Side-chain replacements in a minibinder against a DUF2171 domain

The starting design was a 93-residue minibinder that lay with its first two helices against a DUF2171 domain-containing protein from Haloarculaceae. All structures and binding outcomes described here came from prediction, not from measurement.

Target sequence: MHSEFSDLHRGKPIVTYDGHTIGTVQEVRSDRATVERTDDHDSLTDEIKEMLGWDDEDQTHELRREDVDRYEDEKIHIRRS

Starting design: PPLTPAERALQKARVARFIAGLQRLFARIRAKLRGPGGMSADDRRQYRHILNRQLERYRKVMRKYRRVINRRFRRALNRLRRQILYYRRLLRQ

Folding the sequences together gives this model.
Amino acid sequence: MHSEFSDLHRGKPIVTYDGHTIGTVQEVRSDRATVERTDDHDSLTDEIKEMLGWDDEDQTHELRREDVDRYEDEKIHIRRS
Amino acid sequence: PPLTPAERALQKARVARFIAGLQRLFARIRAKLRGPGGMSADDRRQYRHILNRQLERYRKVMRKYRRVINRRFRRALNRLRRQILYYRRLLRQ
């Protein structure tokens, strides 16, 4: 079980509770990552992106440790809101 | 340099969307508080974090879109800022 962001997460998807991909990891620090949000506009993922503060006018955003439910080798899961 | 009418309209739409998004967030918080059992400690912590993020977003909106924030928008945004702080305090229990 991972408890922080790792270099192995670069390029990995960030997924919602119900499996929707909302972004990918770009750069990594232990307590946060820069991420590239997905361009898709679906009402569920838009709501989650709004809660994270991921405006659609910017390509790159920040994901913080407190946003994360689980760190897996192949993906990062966002907390359910 | 002055904004074109198209740029001005786009920026106004972005401010309006931010306002509407916050109103939806507050409605979700109220609904969760009224639901059976209210909000758990984990939910309260999660939503306090979300509200802190929205306060950061509020500051960015005020700076980035300052040229289109008229009196009507300013009143709405001021009210929303107070509501962010109110709900954050309410959820600290």

The binder presented a largely basic face to a largely acidic site. Arginines on its first helix paired with the target's Glu47, Glu50, Asp56 and Glu57. Its second helix ran from the target's Arg79 and Ser81, past Met51, to the acidic loop spanning Asp55 to Asp58. Every replacement was made in the binder, and each trial was compared with the current lead, the best design up to that point.

The first trial, p.Gln46Leu, replaced a second-helix glutamine that rested against the target's Arg79. It was expected to weaken the complex, and no reliable bound arrangement emerged. Leucine may have been a poor neighbour for the arginine because it has no polar group.

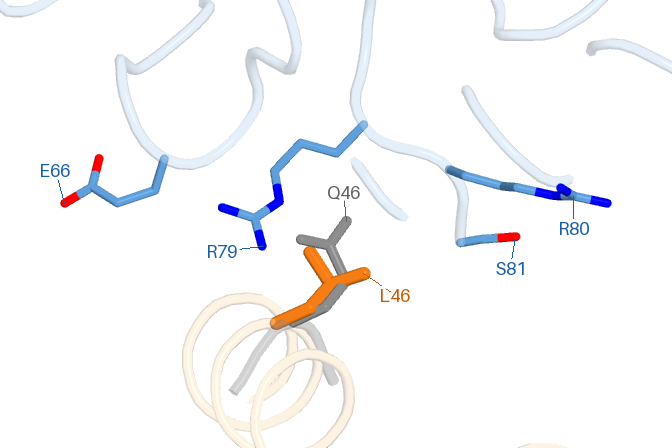
The p.Gln46Leu site near the target's Glu66, Arg79, Arg80 and Ser81, with the old side chain gray, the new one orange and target residues blue. In every panel, a dashed line is a polar contact in that particular model; only those that persist from model to model count as bonds in the text.

The second trial, p.Gln46Tyr + p.Tyr47Trp, changed the same glutamine and the adjacent tyrosine, which lay against the target's Ser81. Predicted binding improved greatly, and both replacements were carried forward. Tyr46 touched the target's Met51, Arg79 and Ser81, while Trp47 also settled on Met51. Aromatic rings pack well against methionine and probably buried it more fully, although the gain could not be divided between them.

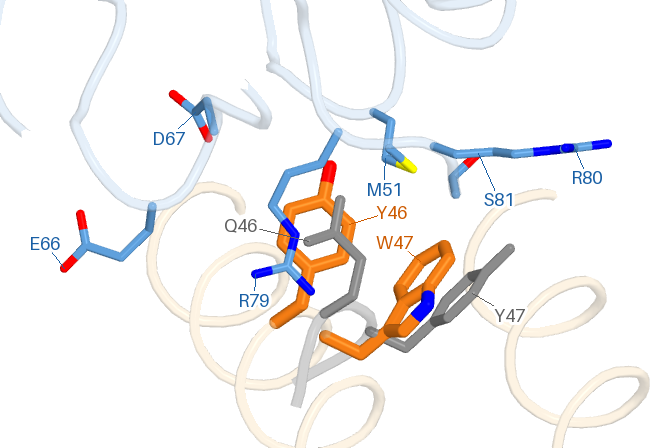
The p.Gln46Tyr + p.Tyr47Trp sites with the target's Met51, Arg79, Ser81 and nearby residues.

In the third trial, p.Arg14Glu + p.Arg57Asn, the first-helix arginine had lain against the target's Glu57, and the second-helix arginine had touched Gly53 and formed a salt bridge with Asp55. The predicted effect was much weaker binding. Glu14 sat near the target's like-charged Asp55 and Asp56, and Asn57 only grazed Leu52 and Gly53. Repulsion and lost charge pairing probably both contributed.

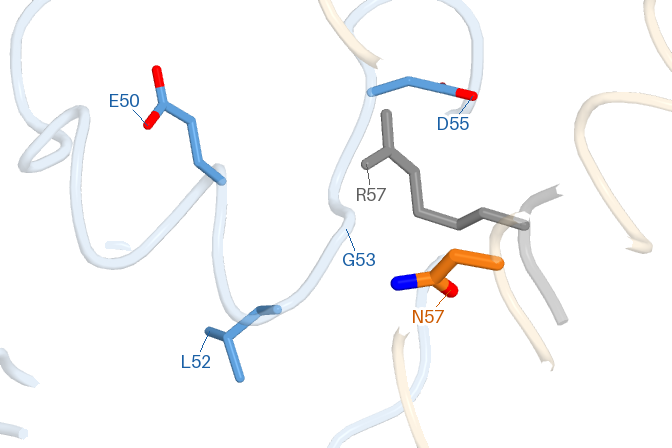
The p.Arg57Asn site with the target's Glu50, Leu52, Gly53 and Asp55.

The fourth trial, p.Tyr46Leu + p.Glu56Arg, replaced the tyrosine spanning the target's Met51, Arg79 and Ser81, and a second-helix glutamate paired with the target's Arg64. This variant was predicted to bind worse. Leu46 kept Arg79 and Ser81 but missed Met51, and Arg56 found no stable partner. Either loss could have been responsible.

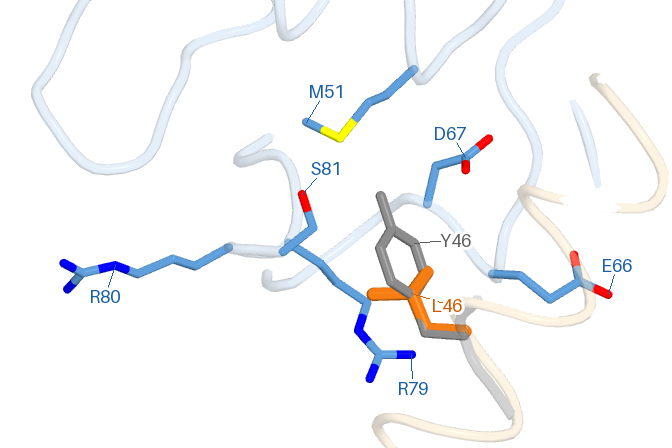
The p.Tyr46Leu site with the target's Met51, Arg79, Ser81 and nearby residues.

The fifth trial, p.Lys64Arg, altered a second-helix lysine that formed a salt bridge with the target's Asp58. It was expected to strengthen the complex and joined the current lead. The new arginine paired with both Glu57 and Asp58, and the binder's Lys60 gained a salt bridge to the target's Asp55. The broad guanidinium group of arginine probably spanned neighbouring carboxylates better than the single amine of lysine.

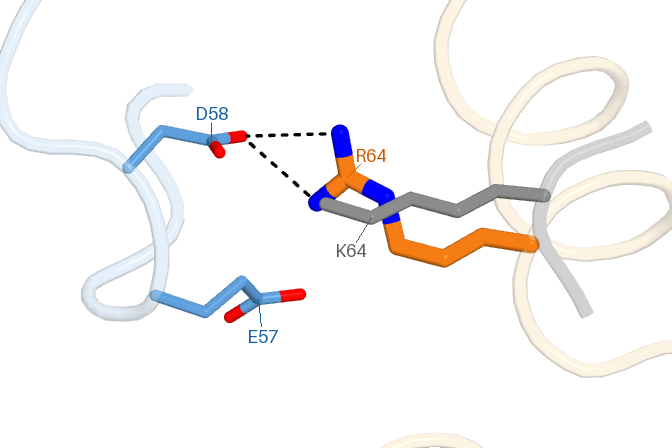
The p.Lys64Arg site with the target's Glu57 and Asp58.

The sixth trial, p.Arg64Thr, exchanged that arginine, the partner of the target's Glu57 and Asp58, for threonine. Predicted binding deteriorated. Thr64 made no lasting contact, and the binder's Lys60 lost the target's Asp55. A short, neutral side chain apparently could neither reach the loop nor complement its charge.

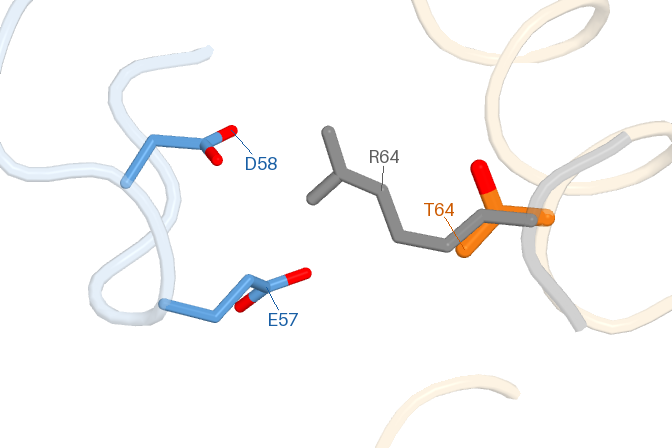
The p.Arg64Thr site with the target's Glu57 and Asp58.

The seventh trial, p.Tyr46Asn + p.Arg64Lys, changed both the tyrosine over the target's Met51, Arg79 and Ser81 and the arginine at its Glu57 and Asp58. The computed effect was much weaker binding. Asn46 offered only a hydrogen bond to Ser81, Lys64 paired only with Glu57, and the binder's His49 lost contacts with the target's Arg64 and Asp67. Lysine had already fared worse than arginine here, and the missing ring probably added to the cost.

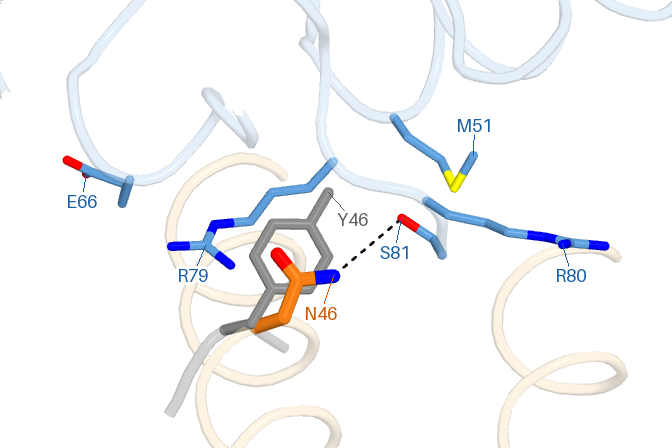
The p.Tyr46Asn site with the target's Met51, Arg79, Ser81 and nearby residues.

The eighth trial, p.Arg14Met, replaced an arginine that both lay against the target's Glu57 and formed a salt bridge with it. The variant was predicted to bind worse. Methionine preserved the packing but not the salt bridge, suggesting that this position needed positive charge as well as length.

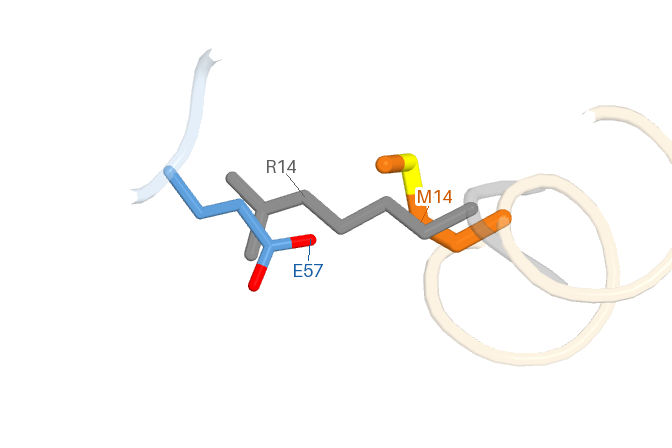
The p.Arg14Met site with the target's Glu57.

In the ninth trial, p.Leu25Ile + p.Tyr65Leu, the first-helix leucine had only brushed the target's Met51, and the second-helix tyrosine had hydrogen-bonded to Glu57. The pair was expected to leave the complex essentially unchanged and was not kept. Ile25 packed against Met51, whereas Leu65 had no consistent contact. The gain and loss may have cancelled, or both may have been minor.

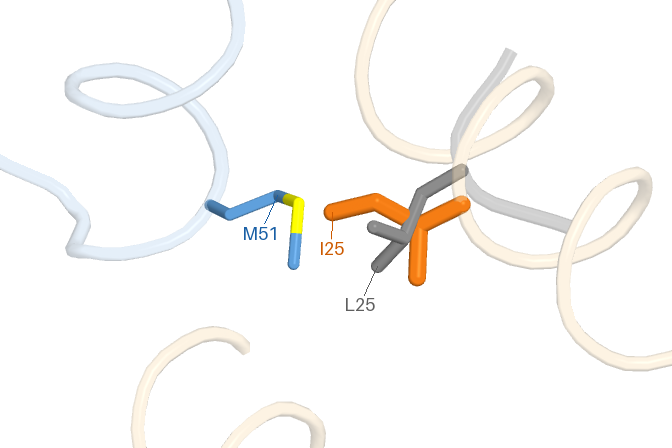
The p.Leu25Ile site with the target's Met51.

The tenth trial, p.Arg14Phe + p.Lys60Tyr, replaced the arginine paired with the target's Glu57 and a second-helix lysine paired with Asp55 and Asp58. Predicted binding deteriorated sharply, and the variant could not be placed on the target with confidence. Aromatic rings were presumably poor substitutes for positive charges beside the acidic loop.

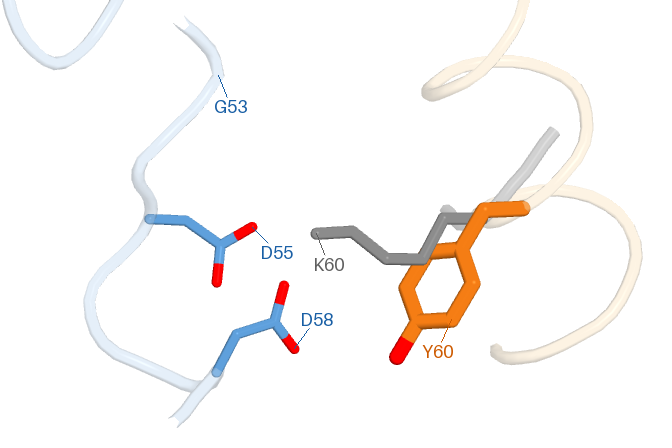
The p.Lys60Tyr site with the target's Gly53, Asp55 and Asp58.

The eleventh trial, p.Arg53Ala, shortened a second-helix arginine that formed a salt bridge with the target's Asp67, hydrogen-bonded to the backbone of Leu52 and Glu62, and lay against the target's like-charged Arg64. The predicted effect was weaker binding. Alanine scarcely reached Leu52, so the lost polar contacts apparently outweighed any relief from repulsion.

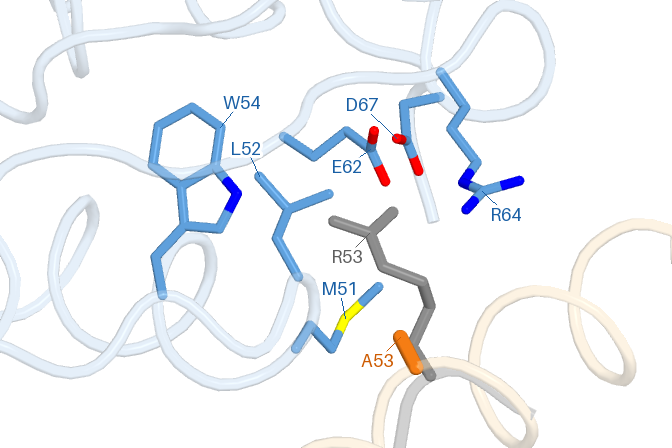
The p.Arg53Ala site with the target's Leu52, Glu62, Arg64, Asp67 and nearby residues.

The twelfth trial, p.Asp42Arg + p.Arg53Glu, reversed two charges on the second helix, where the aspartate had paired with the target's Arg79 and the arginine with Asp67. This variant was predicted to bind far worse and had no dependable docked position. Each replacement would have faced a like charge, and glutamate cannot donate hydrogen bonds to backbone carbonyls, though the individual costs were unresolved.

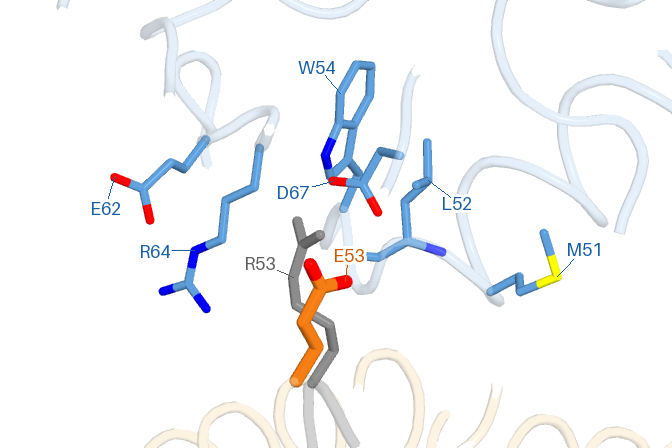
The p.Arg53Glu site with the target's Leu52, Glu62, Arg64, Asp67 and nearby residues.

The thirteenth trial, p.Phe18Ala + p.Tyr65His, changed a first-helix phenylalanine with no persistent target contact and the tyrosine hydrogen-bonded to the target's Glu57. It was expected to strengthen the complex, and both replacements were carried forward. Ala18 likewise stayed clear of the target, and His65 kept the hydrogen bond. Elsewhere, the binder's Arg28 gained a salt bridge to Glu50 and its His49 packed against Asp67, while its Arg17 and Arg57 lost salt bridges. These contacts did not clearly explain the improvement.

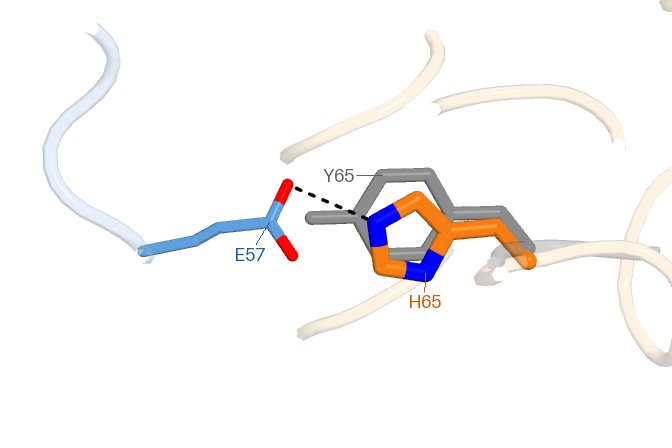
The p.Tyr65His site with the target's Glu57.

The fourteenth trial, p.Gln54Asp, replaced a second-helix glutamine hydrogen-bonded to the backbone of the target's Glu50 and Met51. Predicted binding deteriorated. Asp54 held no stable contact, probably because it was shorter, lacked the amide's hydrogen-bond donor and brought negative charge to an acidic surface.

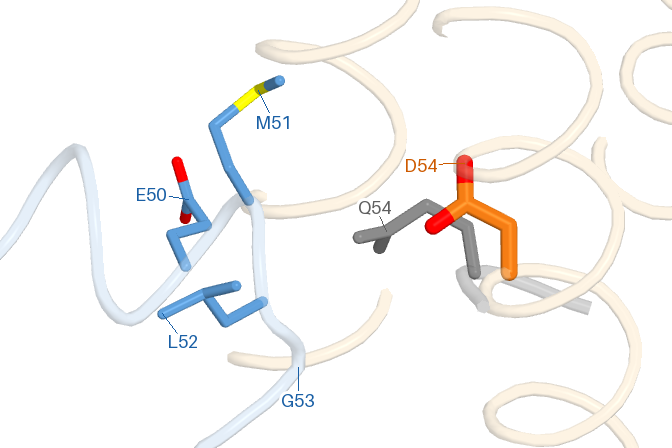
The p.Gln54Asp site with the target's Glu50, Met51, Leu52 and Gly53.

The fifteenth trial, p.Tyr46Leu, changed only the tyrosine lying across the target's Met51, Arg79 and Ser81. The modelled effect was weaker binding. Leucine again kept Arg79 and Ser81 but lost Met51. This single replacement showed that the tyrosine mattered in its own right, plausibly because its ring reached the methionine.

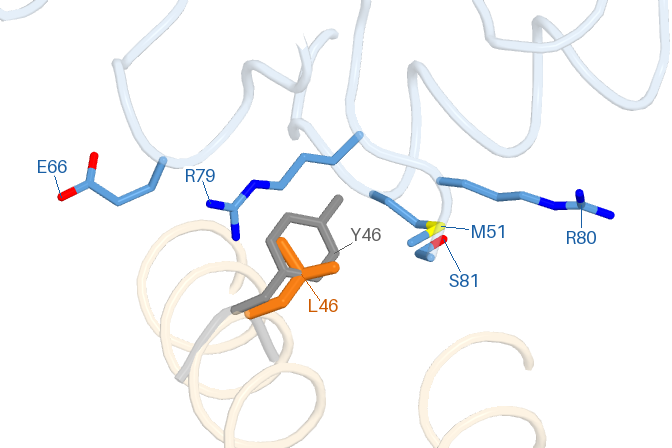
The p.Tyr46Leu site with the target's Met51, Glu66, Arg79, Arg80 and Ser81.

The sixteenth trial, p.Arg14Leu + p.Gly21Leu, replaced the arginine paired with the target's Glu57 and a first-helix glycine just within reach of Glu50. The variant was predicted to bind far worse, with no trustworthy model of the complex. Beyond the loss of charge at position 14, a leucine may have crowded Glu50 where glycine had left room.

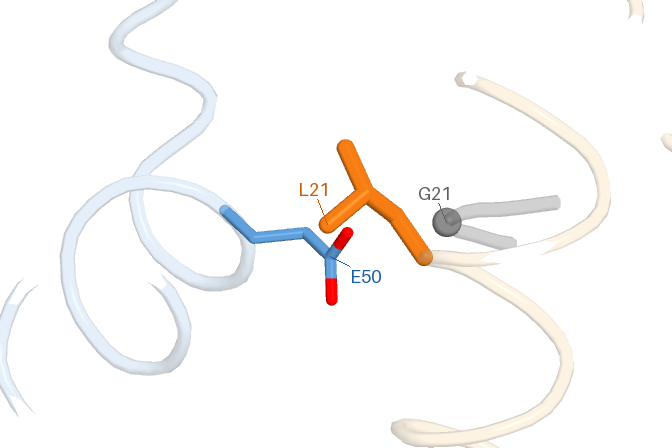
The p.Gly21Leu site with the target's Glu50, the variant being superimposed on the earlier design's pose.

In the seventeenth trial, p.Asp42Tyr + p.Arg64Leu, the aspartate had formed a salt bridge with the target's Arg79, and the arginine with Glu57 and Asp58. The pair was expected to weaken the complex. Tyr42 packed against Arg79 and hydrogen-bonded to it, but Leu64 only skimmed Glu57. Given the result with threonine, the lost charge at position 64 was a likely contributor, and the merit of Tyr42 remained uncertain.

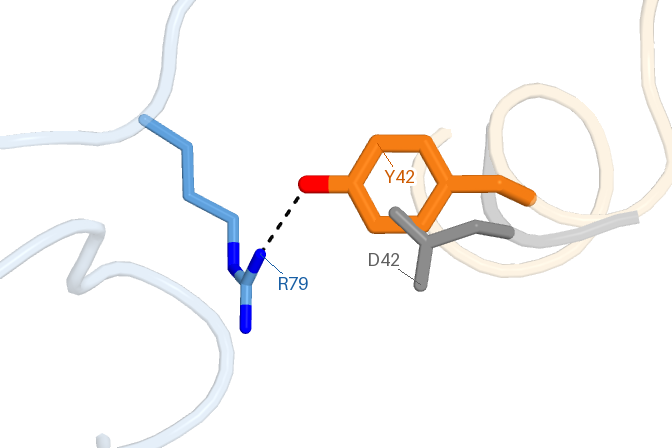
The p.Asp42Tyr site with the target's Arg79.

The best design overall was that of the thirteenth trial, carrying p.Phe18Ala + p.Gln46Tyr + p.Tyr47Trp + p.Lys64Arg + p.Tyr65His. Its interface was modelled with confidence, and it was predicted to bind far better than the starting design.

Final design: PPLTPAERALQKARVARAIAGLQRLFARIRAKLRGPGGMSADDRRYWRHILNRQLERYRKVMRRHRRVINRRFRRALNRLRRQILYYRRLLRQ

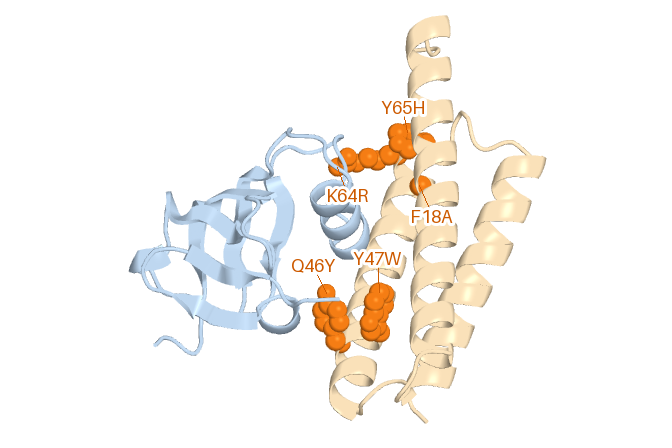
The whole final complex, with the target pale blue, the binder pale orange and side chains differing from the start shown as orange spheres.

Taken together, the predictions favoured a binder that covered the target's Met51 and matched the charges around it. Tyrosine at binder position 46, accompanied by tryptophan at 47, provided that cover. The target's acidic loop called for long, basic side chains: arginine at binder positions 14 and 64 and, on less direct evidence, lysine at 60. The binder's Arg53 and Gln54 supplied hydrogen bonds to the target backbone, with Arg53 also pairing with Asp67. The binder's Asp42 and Glu56 complemented the target's Arg79 and Arg64, although neither was tested alone. The predictions argued against smaller side chains at binder positions 46, 53 and 54, against neutral or acidic substitutes for the arginines facing the loop, against reversing paired charges and, more tentatively, against bulk at position 21.